Interface replacements in an antibody Fv against MPT63

A tryptophan in a surface loop marks this site on MPT63, an immunogenic protein of Mycobacterium tuberculosis. Around it lie a glutamine, an arginine and loops rich in glycine, alanine and proline. Every structure and binding outcome described here comes from computation, not experiment.

Target sequence: AYPITGKLGSELTMTDTVGQVVLGWKVSDLKSSTAVIPGYPVAGQVWEATATVNAIRGSVTPAVSQFNARTADGINYRVLWQAAGPDTISGATIPQGEQSTGKIYFDVTGPSPTIVAMNNGMEDLLIWEP

Starting Fv: VH: QVQLQESGPGLVKPSETLSLTCTVSGFSISGYNTHWVRQAPGKGLEWLGVIWYNGSTDYNTPFTSRLTISVDTSKNQFSLKLSSVTAADTAVYYCARLDYDALEHWGQGTLVTVSS VL: EIVLTQSPDFQSVTPKEKVTITCRASQSVLDYLHWYQQKPDQSPKLLIKHASESLSGIPSRFSGSGSGTDFTLTINSLEAEDAATYYCQQSVIVLLTFGQGTKLEIK

Modelled complex:
Amino acid sequence: AYPITGKLGSELTMTDTVGQVVLGWKVSDLKSSTAVIPGYPVAGQVWEATATVNAIRGSVTPAVSQFNARTADGINYRVLWQAAGPDTISGATIPQGEQSTGKIYFDVTGPSPTIVAMNNGMEDLLIWEP
Amino acid sequence: QVQLQESGPGLVKPSETLSLTCTVSGFSISGYNTHWVRQAPGKGLEWLGVIWYNGSTDYNTPFTSRLTISVDTSKNQFSLKLSSVTAADTAVYYCARLDYDALEHWGQGTLVTVSS
Amino acid sequence: EIVLTQSPDFQSVTPKEKVTITCRASQSVLDYLHWYQQKPDQSPKLLIKHASESLSGIPSRFSGSGSGTDFTLTINSLEAEDAATYYCQQSVIVLLTFGQGTKLEIK
Repeated sequence: AYPITGKLGSELTMTDTVGQVVLGWKVSDLKSSTAVIPGYPVAGQVWEATATVNAIRGSVTPAVSQFNARTADGINYRVLWQAAGPDTISGATIPQGEQSTGKIYFDVTGPSPTIVAMNNGMEDLLIWEP
Repeated sequence: QVQLQESGPGLVKPSETLSLTCTVSGFSISGYNTHWVRQAPGKGLEWLGVIWYNGSTDYNTPFTSRLTISVDTSKNQFSLKLSSVTAADTAVYYCARLDYDALEHWGQGTLVTVSS
Repeated sequence: EIVLTQSPDFQSVTPKEKVTITCRASQSVLDYLHWYQQKPDQSPKLLIKHASESLSGIPSRFSGSGSGTDFTLTINSLEAEDAATYYCQQSVIVLLTFGQGTKLEIK
């Protein structure tokens, strides 16, 4: 049952809706960032985290768009999905047994986040907290 | 100013390889993801694939065996090759740059006709 | 694959009318739903991103709404220059998909 919750830096495992694909996500190093986001008019402070996706069973197309940075009282900041830059995590499909690592970025326009969550539009799936 | 422009032969024979180049200016291709989209005459838009900033590619399912997207950073160019073409591959081909999550910059498109 | 279904396929419209175009997704796309306008012999042009986000240089008569699976593009007082084909497109996953398009013509 979701959400699956763990500490920042731990790998959290999930399956697709039919149970055929198994993947792990690890998120660490949530912090403010000096990165430039071309094509996006930043309104607040850019923040970043490091994300790793591991294709445990089946091929995985990472749903990077589901990430939010979140404050303790529940304010969400949307990931700047496919943000430009050499360090940005790729949304490319990865074969079974492989993994991909890169940055995810957020435009933090209010209180500092302490949590990273993946949300599919209906519910939280994975939550990383301090 | 960000610009993308498609070029290549306008006529390709059936069974041969369609080869197109997207030449870009106003940005470095190594920092962005570039997509190819096509549109058959009178039809809607069809996404073909993407080359990611790190050189990885993803292709739409019907094209996985026939499509190759590549980059030449020294020329600031992206390329598309589509093998074993048929008349169904006749279309206007666009390259487009995705700015974080929307296709904000498009080339003007180039018509490729597959005919004997 | 996420399928986007637009309605209607075609609409003949009179200037000054309010026009509504819908896009339904086969699964949730959150707010990663974008609208494009394409005039004959031109490249698509981004009108609305993230379901409802206004863009510089786009007339204020264009607006978008919705989230999840049901989305609407509204043209609040149609102008003759708005005759075009309109597409919705999702970017919630890397396999991008477009709706089949909605063609607007002026009566």

Binder residues are marked HC (heavy chain) or LC (light chain), and unmarked residues belong to the target. Numbering is sequential along each chain.

Design 1. HC H35S, LC H50E and LC V94S replace residues that respectively graze Q82, lie against R78 and rest on T61. In silico, the set should lower affinity relative to the starting design. LC E50 forms a salt bridge with R78 and LC S94 hydrogen-bonds to the G91 backbone, but HC W52 leaves G91 and A92. The new polar contacts may not repay the lost packing.

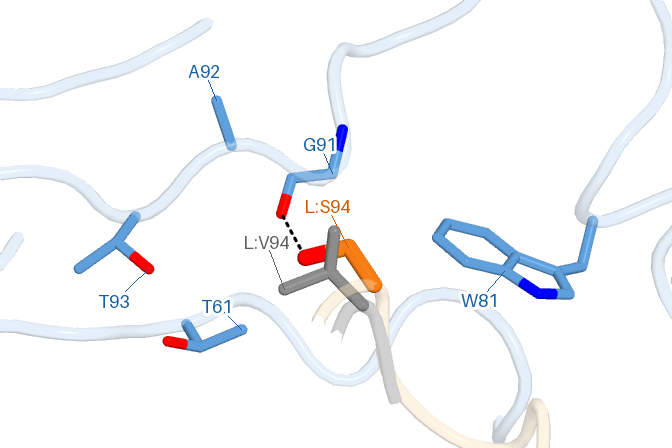
LC V94S near T61, W81 and G91, with the old side chain gray, the new one orange and target residues blue. Each close-up shows one of several predicted models, with close polar atoms joined by dashes; the text follows the consensus of the predictions, so the two can differ.

Design 2. HC G31W, HC D99Y and LC S28Y put aromatic rings at positions that only brush A84 and G85, G39, and N120 and G121, respectively. Predicted binding is on par with that of the starting design, which is retained. HC W31 covers P38 and A84 through P86, HC Y99 bonds to the G39 and Y40 backbone, and LC Y28 reaches M122. Losses elsewhere, including the hydrogen bonds from HC D58 to T93, may offset these gains.

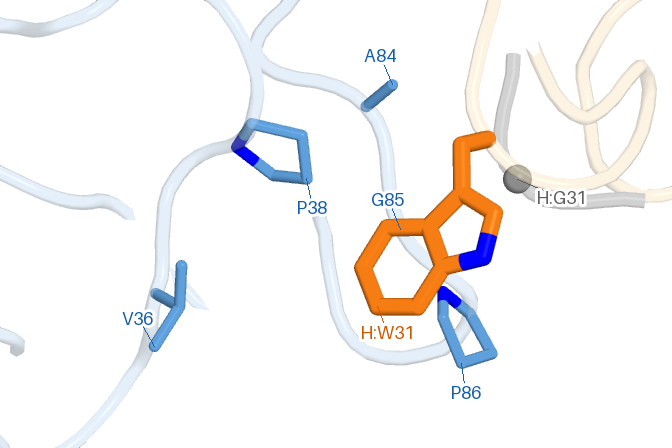
HC G31W with P38, A84, G85 and P86.

Design 3. HC G31N, HC L98Q and HC Y100E alter the glycine near A84 and G85, the leucine on Q82 and the tyrosine on Y40. The result is likely a poorer binder than the starting design, as modelled. The Fv shifts, placing HC N31 on P38, HC Q98 on W81 and HC E100 on Q82. This rearrangement may matter more than any single side chain.

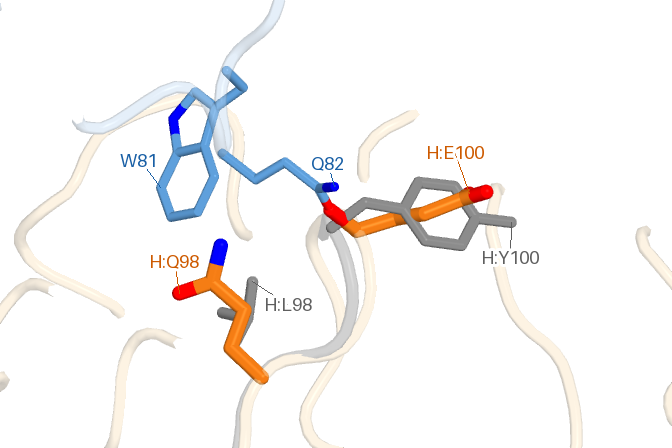
HC Y100E and HC L98Q with W81 and Q82.

Design 4. HC Y100D removes the ring on Y40, LC Y32L removes the ring against S65 and W81, and LC S91Y enlarges a residue whose backbone bonds to W81. Relative to the starting design, they make the predicted interaction far weaker. The Fv cannot be placed reliably, so disturbed packing around W81 is only a possible cause.

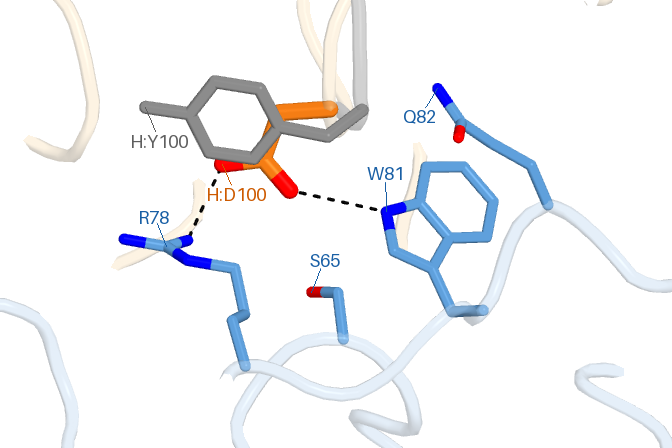
HC Y100D with S65, R78, W81 and Q82.

Design 5. HC D99W and LC H50W put tryptophans in place of an aspartate that skims G39 and the histidine against R78. With this pair included, the binder is expected to underperform the starting design by a wide margin. No dependable binding mode emerges, perhaps because one or both rings are too bulky.

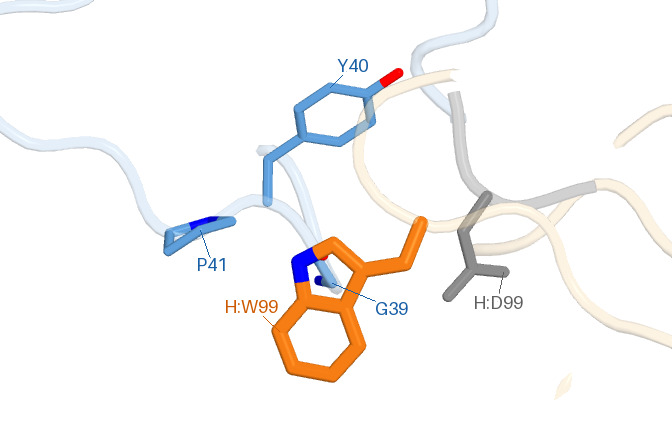
HC D99W with G39, Y40 and P41.

Design 6. HC Y100E changes the tyrosine on Y40, LC V92A trims a residue whose backbone bonds to S65, and LC V94L lengthens the valine on T61. In silico, these replacements should raise affinity greatly, and they are carried forward. HC E100 lies along Y40 and P41, LC A92 keeps its bond, and LC L94 reaches G91. LC I93 also settles on T61 and A63, while HC N33 bonds to the Q82 backbone. Because HC Y100E also appears in design 3, the gain probably depends on the accompanying replacements.

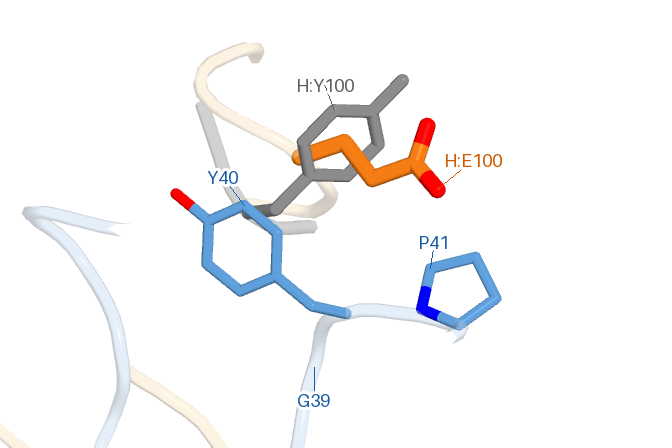
HC Y100E with G39, Y40 and P41.

Design 7. HC E100Y restores tyrosine at the position on Y40 and P41, alongside HC I29V, which has no lasting target contact, and HC G31N, at the edge of P38 and A84. Predicted binding is worse than that of the best design so far, design 6. HC Y100 adds contact with G39, HC V29 stays clear and HC N31 only grazes A84. HC D101 trades its hydrogen bond to Y40 for bonds to W81 and Q82, possibly an unfavorable exchange.

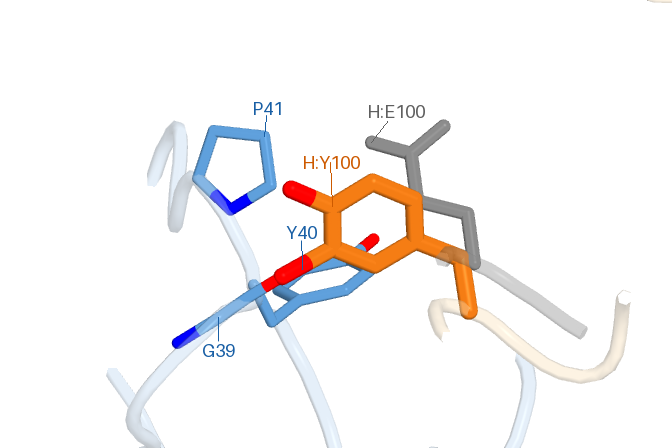
HC E100Y with G39, Y40 and P41.

Design 8. HC Y32T, HC Y53L and HC D58V replace side chains resting on G39, on A84 through P86 and on A92, respectively. The prediction is a much poorer binder than design 6, with no trustworthy placement on the target. Flat rings suit the exposed backbone of glycine-containing loops, so losing both tyrosines is a plausible cause.

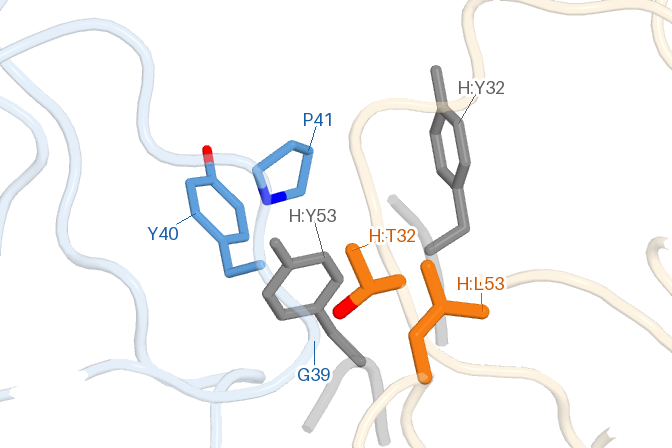
HC Y53L and HC Y32T with G39, Y40 and P41.

Design 9. HC N54L changes a residue with no stable contact, HC L98N the leucine on Q82, and LC D31F the aspartate paired with R78. Relative to design 6, they make the computed interaction far weaker and leave the binding geometry uncertain. Phenylalanine cannot keep the salt bridge, which may contribute, although its effect is not isolated.

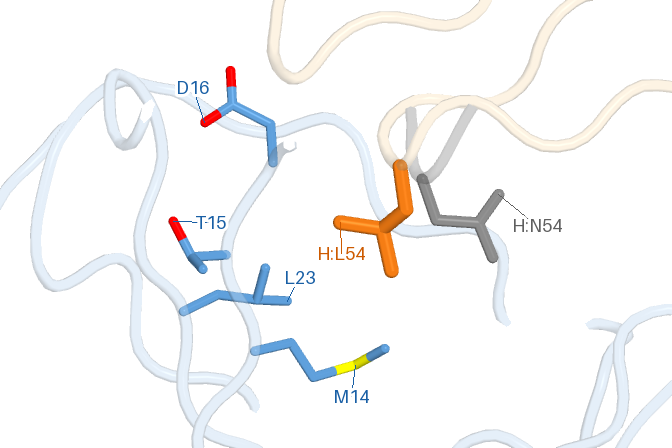
HC N54L with M14, T15, D16 and L23.

Design 10. HC N54S and HC S56R change two CDR-H2 residues, neither in lasting contact with the target. With both included, the binder is expected to outbind design 6, and this becomes the best design so far. HC S54 meets P86, whereas HC R56 only brushes S90. A small serine may let the two loops approach more closely, but the credit belongs to the pair.

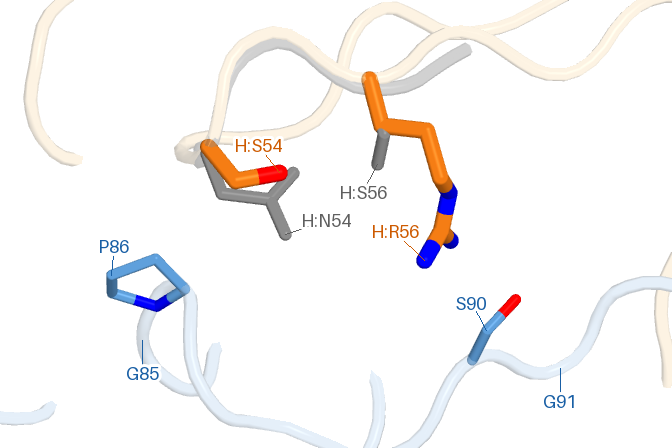
HC S56R and HC N54S with G85, P86, S90 and G91.

Design 11. HC L98Q replaces the leucine on Q82, and LC S52T a serine that does not engage the target. In silico, the pair should not alter affinity, and design 10 is retained. HC Q98 still lies against Q82, and LC T52 remains out of contact. Glutamine seems to fill the space about as well as leucine, and new hydrogen bonds elsewhere bring no evident benefit.

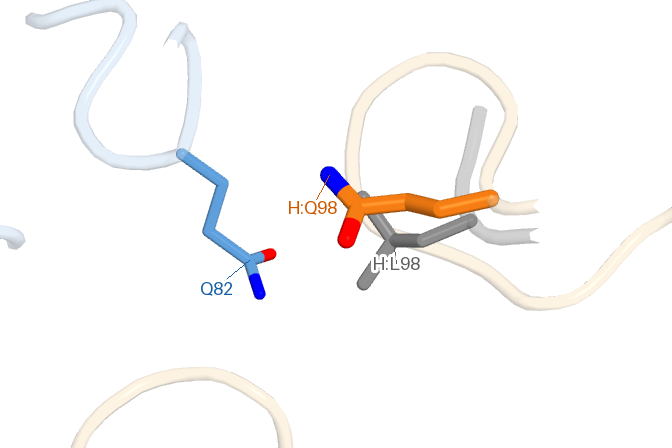
HC L98Q with Q82.

Design 12. LC S28H and LC S91Y replace serines that hydrogen-bond with N120 and W81, while LC L30S shortens the leucine against Q66, N120 and G121. Predicted binding is far worse than that of design 10. LC H28 meets N120 and M122, but LC S30 makes only faint contact. LC Y91 presses on W81 and Q82, and LC Y32 loses W81. Crowding at the tryptophan and loss of the leucine's packing are both plausible causes.

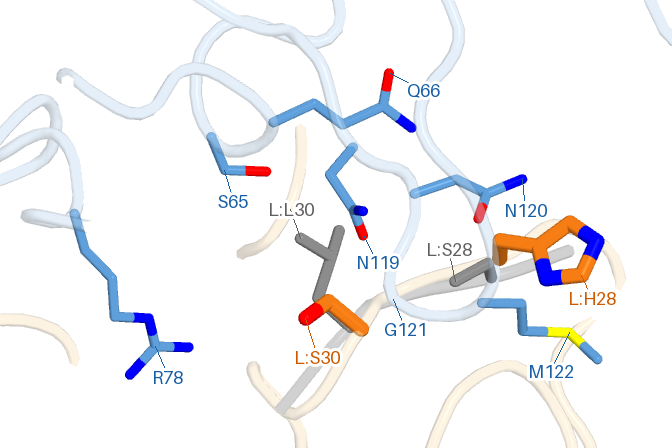
LC L30S and LC S28H with Q66, R78, N120, G121 and M122.

Design 13. LC I93S removes the isoleucine on T61 and A63, and LC L96F enlarges a leucine that just reaches Q82. The modelled binder is likely on par with design 10, which stays in place. LC F96 lies against W81 and Q82, while LC S93 keeps little contact. Aromatic packing gained at one position may balance aliphatic packing lost at the other.

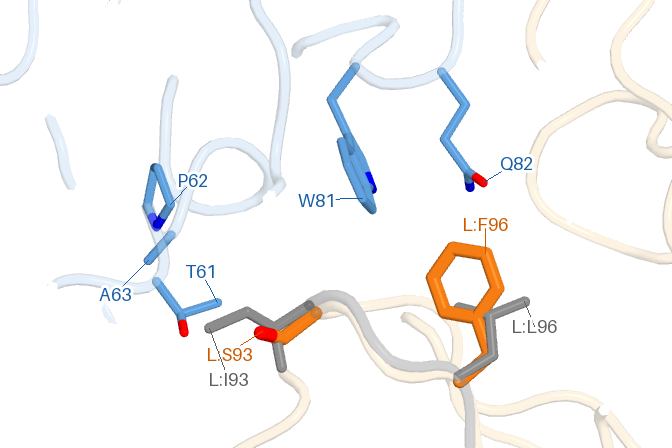
LC I93S and LC L96F with T61, A63, W81 and Q82.

Design 14. HC L98Q, LC I93S and LC L96F together replace the two leucines near Q82 and the isoleucine on T61 and A63. Relative to design 10, they make the predicted interaction slightly stronger, and all are carried forward. HC Q98 hydrogen-bonds to Q82, LC F96 rests on W81, and LC H50 bonds to R78. Only HC L98Q separates this from design 13, so its amide may help a little here, although design 11 shows no such benefit.

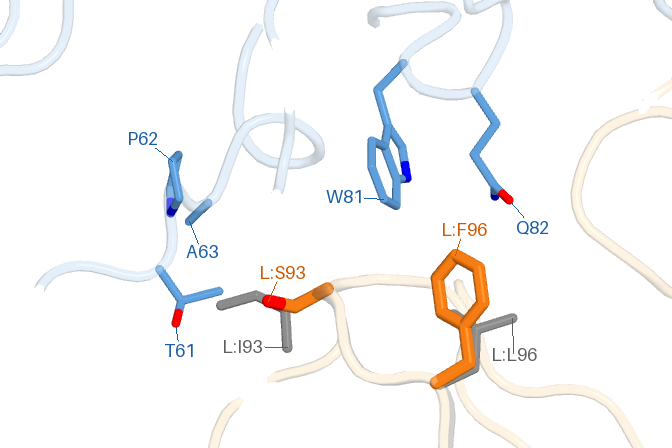
LC I93S and LC L96F with T61, P62, A63, W81 and Q82.

Design 15. HC E100K reverses the charge of the residue that lies on Y40 and P41 and shares a backbone bond with G39, while HC T34L changes a noncontacting position. With these included, the binder is expected to track design 14 closely, and neither is kept. HC K100 still covers Y40 and P41, and HC L34 makes no contact. A long, flexible side chain therefore seems more important here than the sign of its charge.

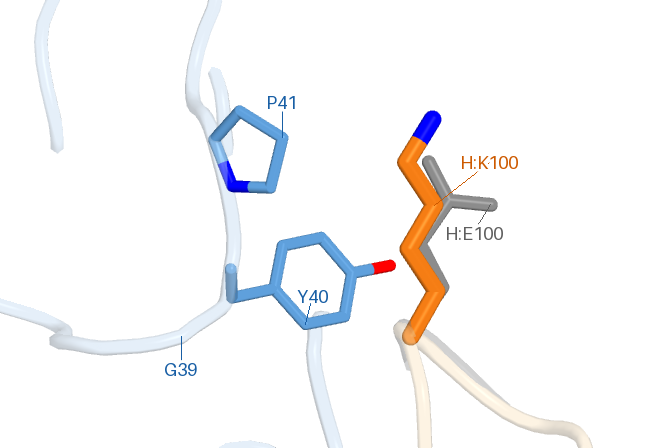
HC E100K with G39, Y40 and P41.

Design 16. HC Y53Q replaces the ring spanning P38 and A83 through G85, and LC H50Y the histidine bonded to R78. In silico, they should leave affinity about unchanged, so design 14 is retained. HC Q53 touches A84 and bonds to its backbone, while LC Y50 only skims R78. Glutamine may make up for a smaller contact area with that hydrogen bond.

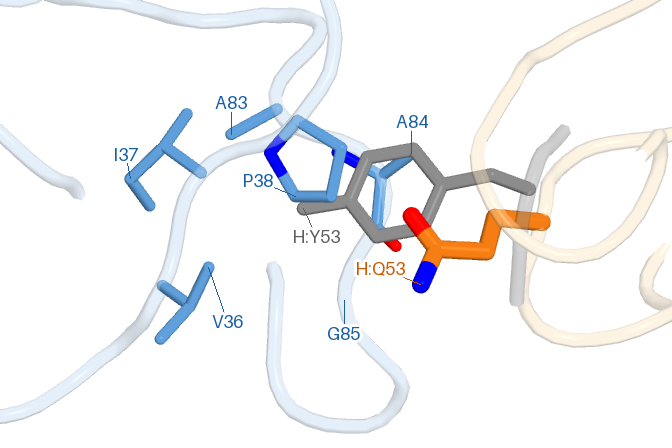
HC Y53Q with P38, A83, A84 and G85.

Design 17. HC Y53T and LC H50E change the same tyrosine, on P38 and A83 through G85, and the same histidine at R78. Predicted binding is far worse than that of design 14. The Fv moves, HC T53 sits at P38 and G39, and HC Q98 loses its bond to Q82. LC E50 finds no stable partner, despite a charge complementary to R78. Threonine may be too short to span the two target loops, though the glutamate could also be responsible.

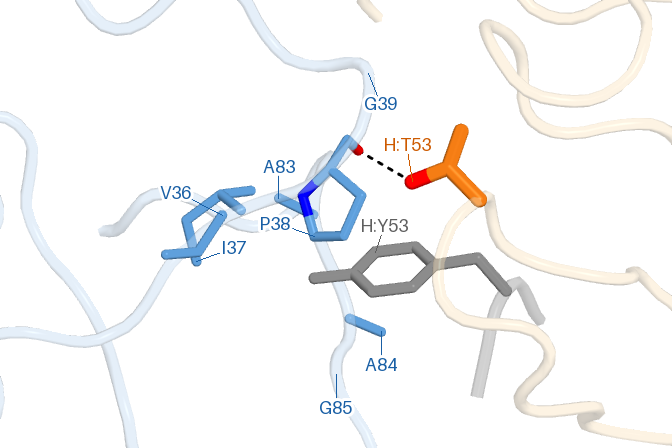
HC Y53T with P38, G39, A83, A84 and G85.

Design 18. HC G31N adds a side chain at the fringe of P38 and G39, and HC Q98L reverts the glutamine bonded to Q82. The prediction is a binder on par with design 14, and neither replacement is kept. HC N31 gains P38, while HC L98 touches Q82 without a hydrogen bond. That bond is probably worth little, or its loss is offset by the new contact.

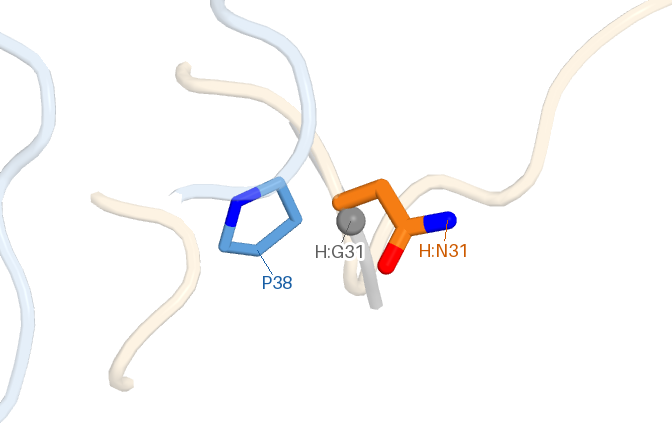
HC G31N with P38.

Design 19. HC N33T replaces the asparagine bonded to the Q82 backbone, HC Y53S the ring on P38 and A83 through G85, and LC Y32E the ring on S65 and W81. Relative to design 14, they make the computed interaction far weaker. In a shifted orientation, HC T33 loses contact, HC S53 bonds to the P38 and G39 backbone, and LC E32 pairs with R78. These polar contacts apparently cannot replace the hold on the W81 loop.

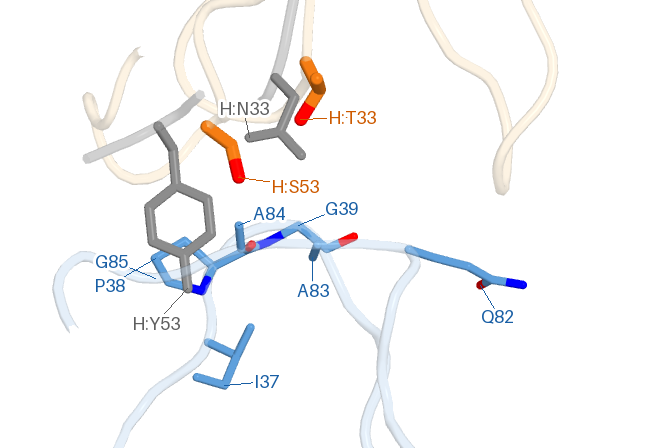
HC Y53S and HC N33T with P38, G39, Q82 and A84.

Design 14 is the best overall, with a confidently modelled interface and far better predicted binding than the starting design. It carries HC N54S, HC S56R, HC L98Q and HC Y100E, together with LC V92A, LC I93S, LC V94L and LC L96F.

Final Fv: VH: QVQLQESGPGLVKPSETLSLTCTVSGFSISGYNTHWVRQAPGKGLEWLGVIWYSGRTDYNTPFTSRLTISVDTSKNQFSLKLSSVTAADTAVYYCARQDEDALEHWGQGTLVTVSS VL: EIVLTQSPDFQSVTPKEKVTITCRASQSVLDYLHWYQQKPDQSPKLLIKHASESLSGIPSRFSGSGSGTDFTLTINSLEAEDAATYYCQQSASLLFTFGQGTKLEIK

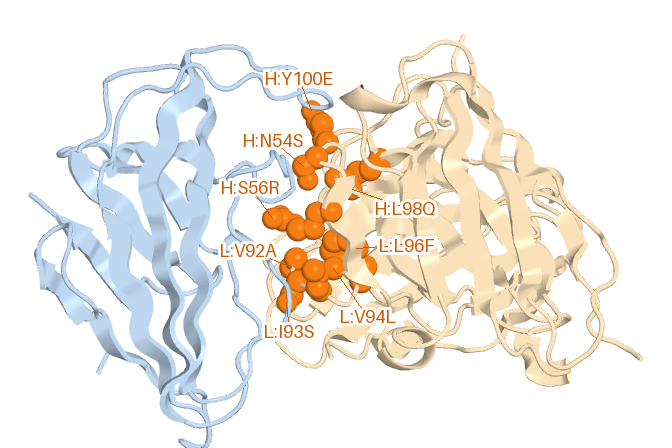
The final complex, with the target pale blue, the binder pale orange and side chains that differ from the start as orange spheres.

The predictions favor a binder that encloses W81 and Q82, although grouped replacements make each positional preference an inference. W81 is held by aromatic rings at LC 32 and LC 96 and by the backbone of a small residue at LC 91. Q82 takes hydrogen bonds from HC N33, HC D101 and HC Q98, where leucine serves about as well. Nearby, the favored arrangement has aspartate at LC 31 for R78, leucine at LC 30 on N120 and G121, alanine at LC 92 beside S65, and leucine at LC 94 on G91 and A92.

On the heavy-chain side, the predictions favor tyrosine at HC 32 over G39 and a long, flexible residue of either charge at HC 100 along Y40 and P41. The stretch from A84 to S90 suits tyrosine or glutamine at HC 53, with serine at HC 54 and arginine at HC 56. They disfavor combinations that put leucine, threonine or serine at HC 53, tyrosine at LC 91, or glutamate or tryptophan at LC 50, and those that remove LC L30, LC D31 or the LC Y32 ring. Extra salt bridges to R78 bring no predicted gain in designs that give up established packing.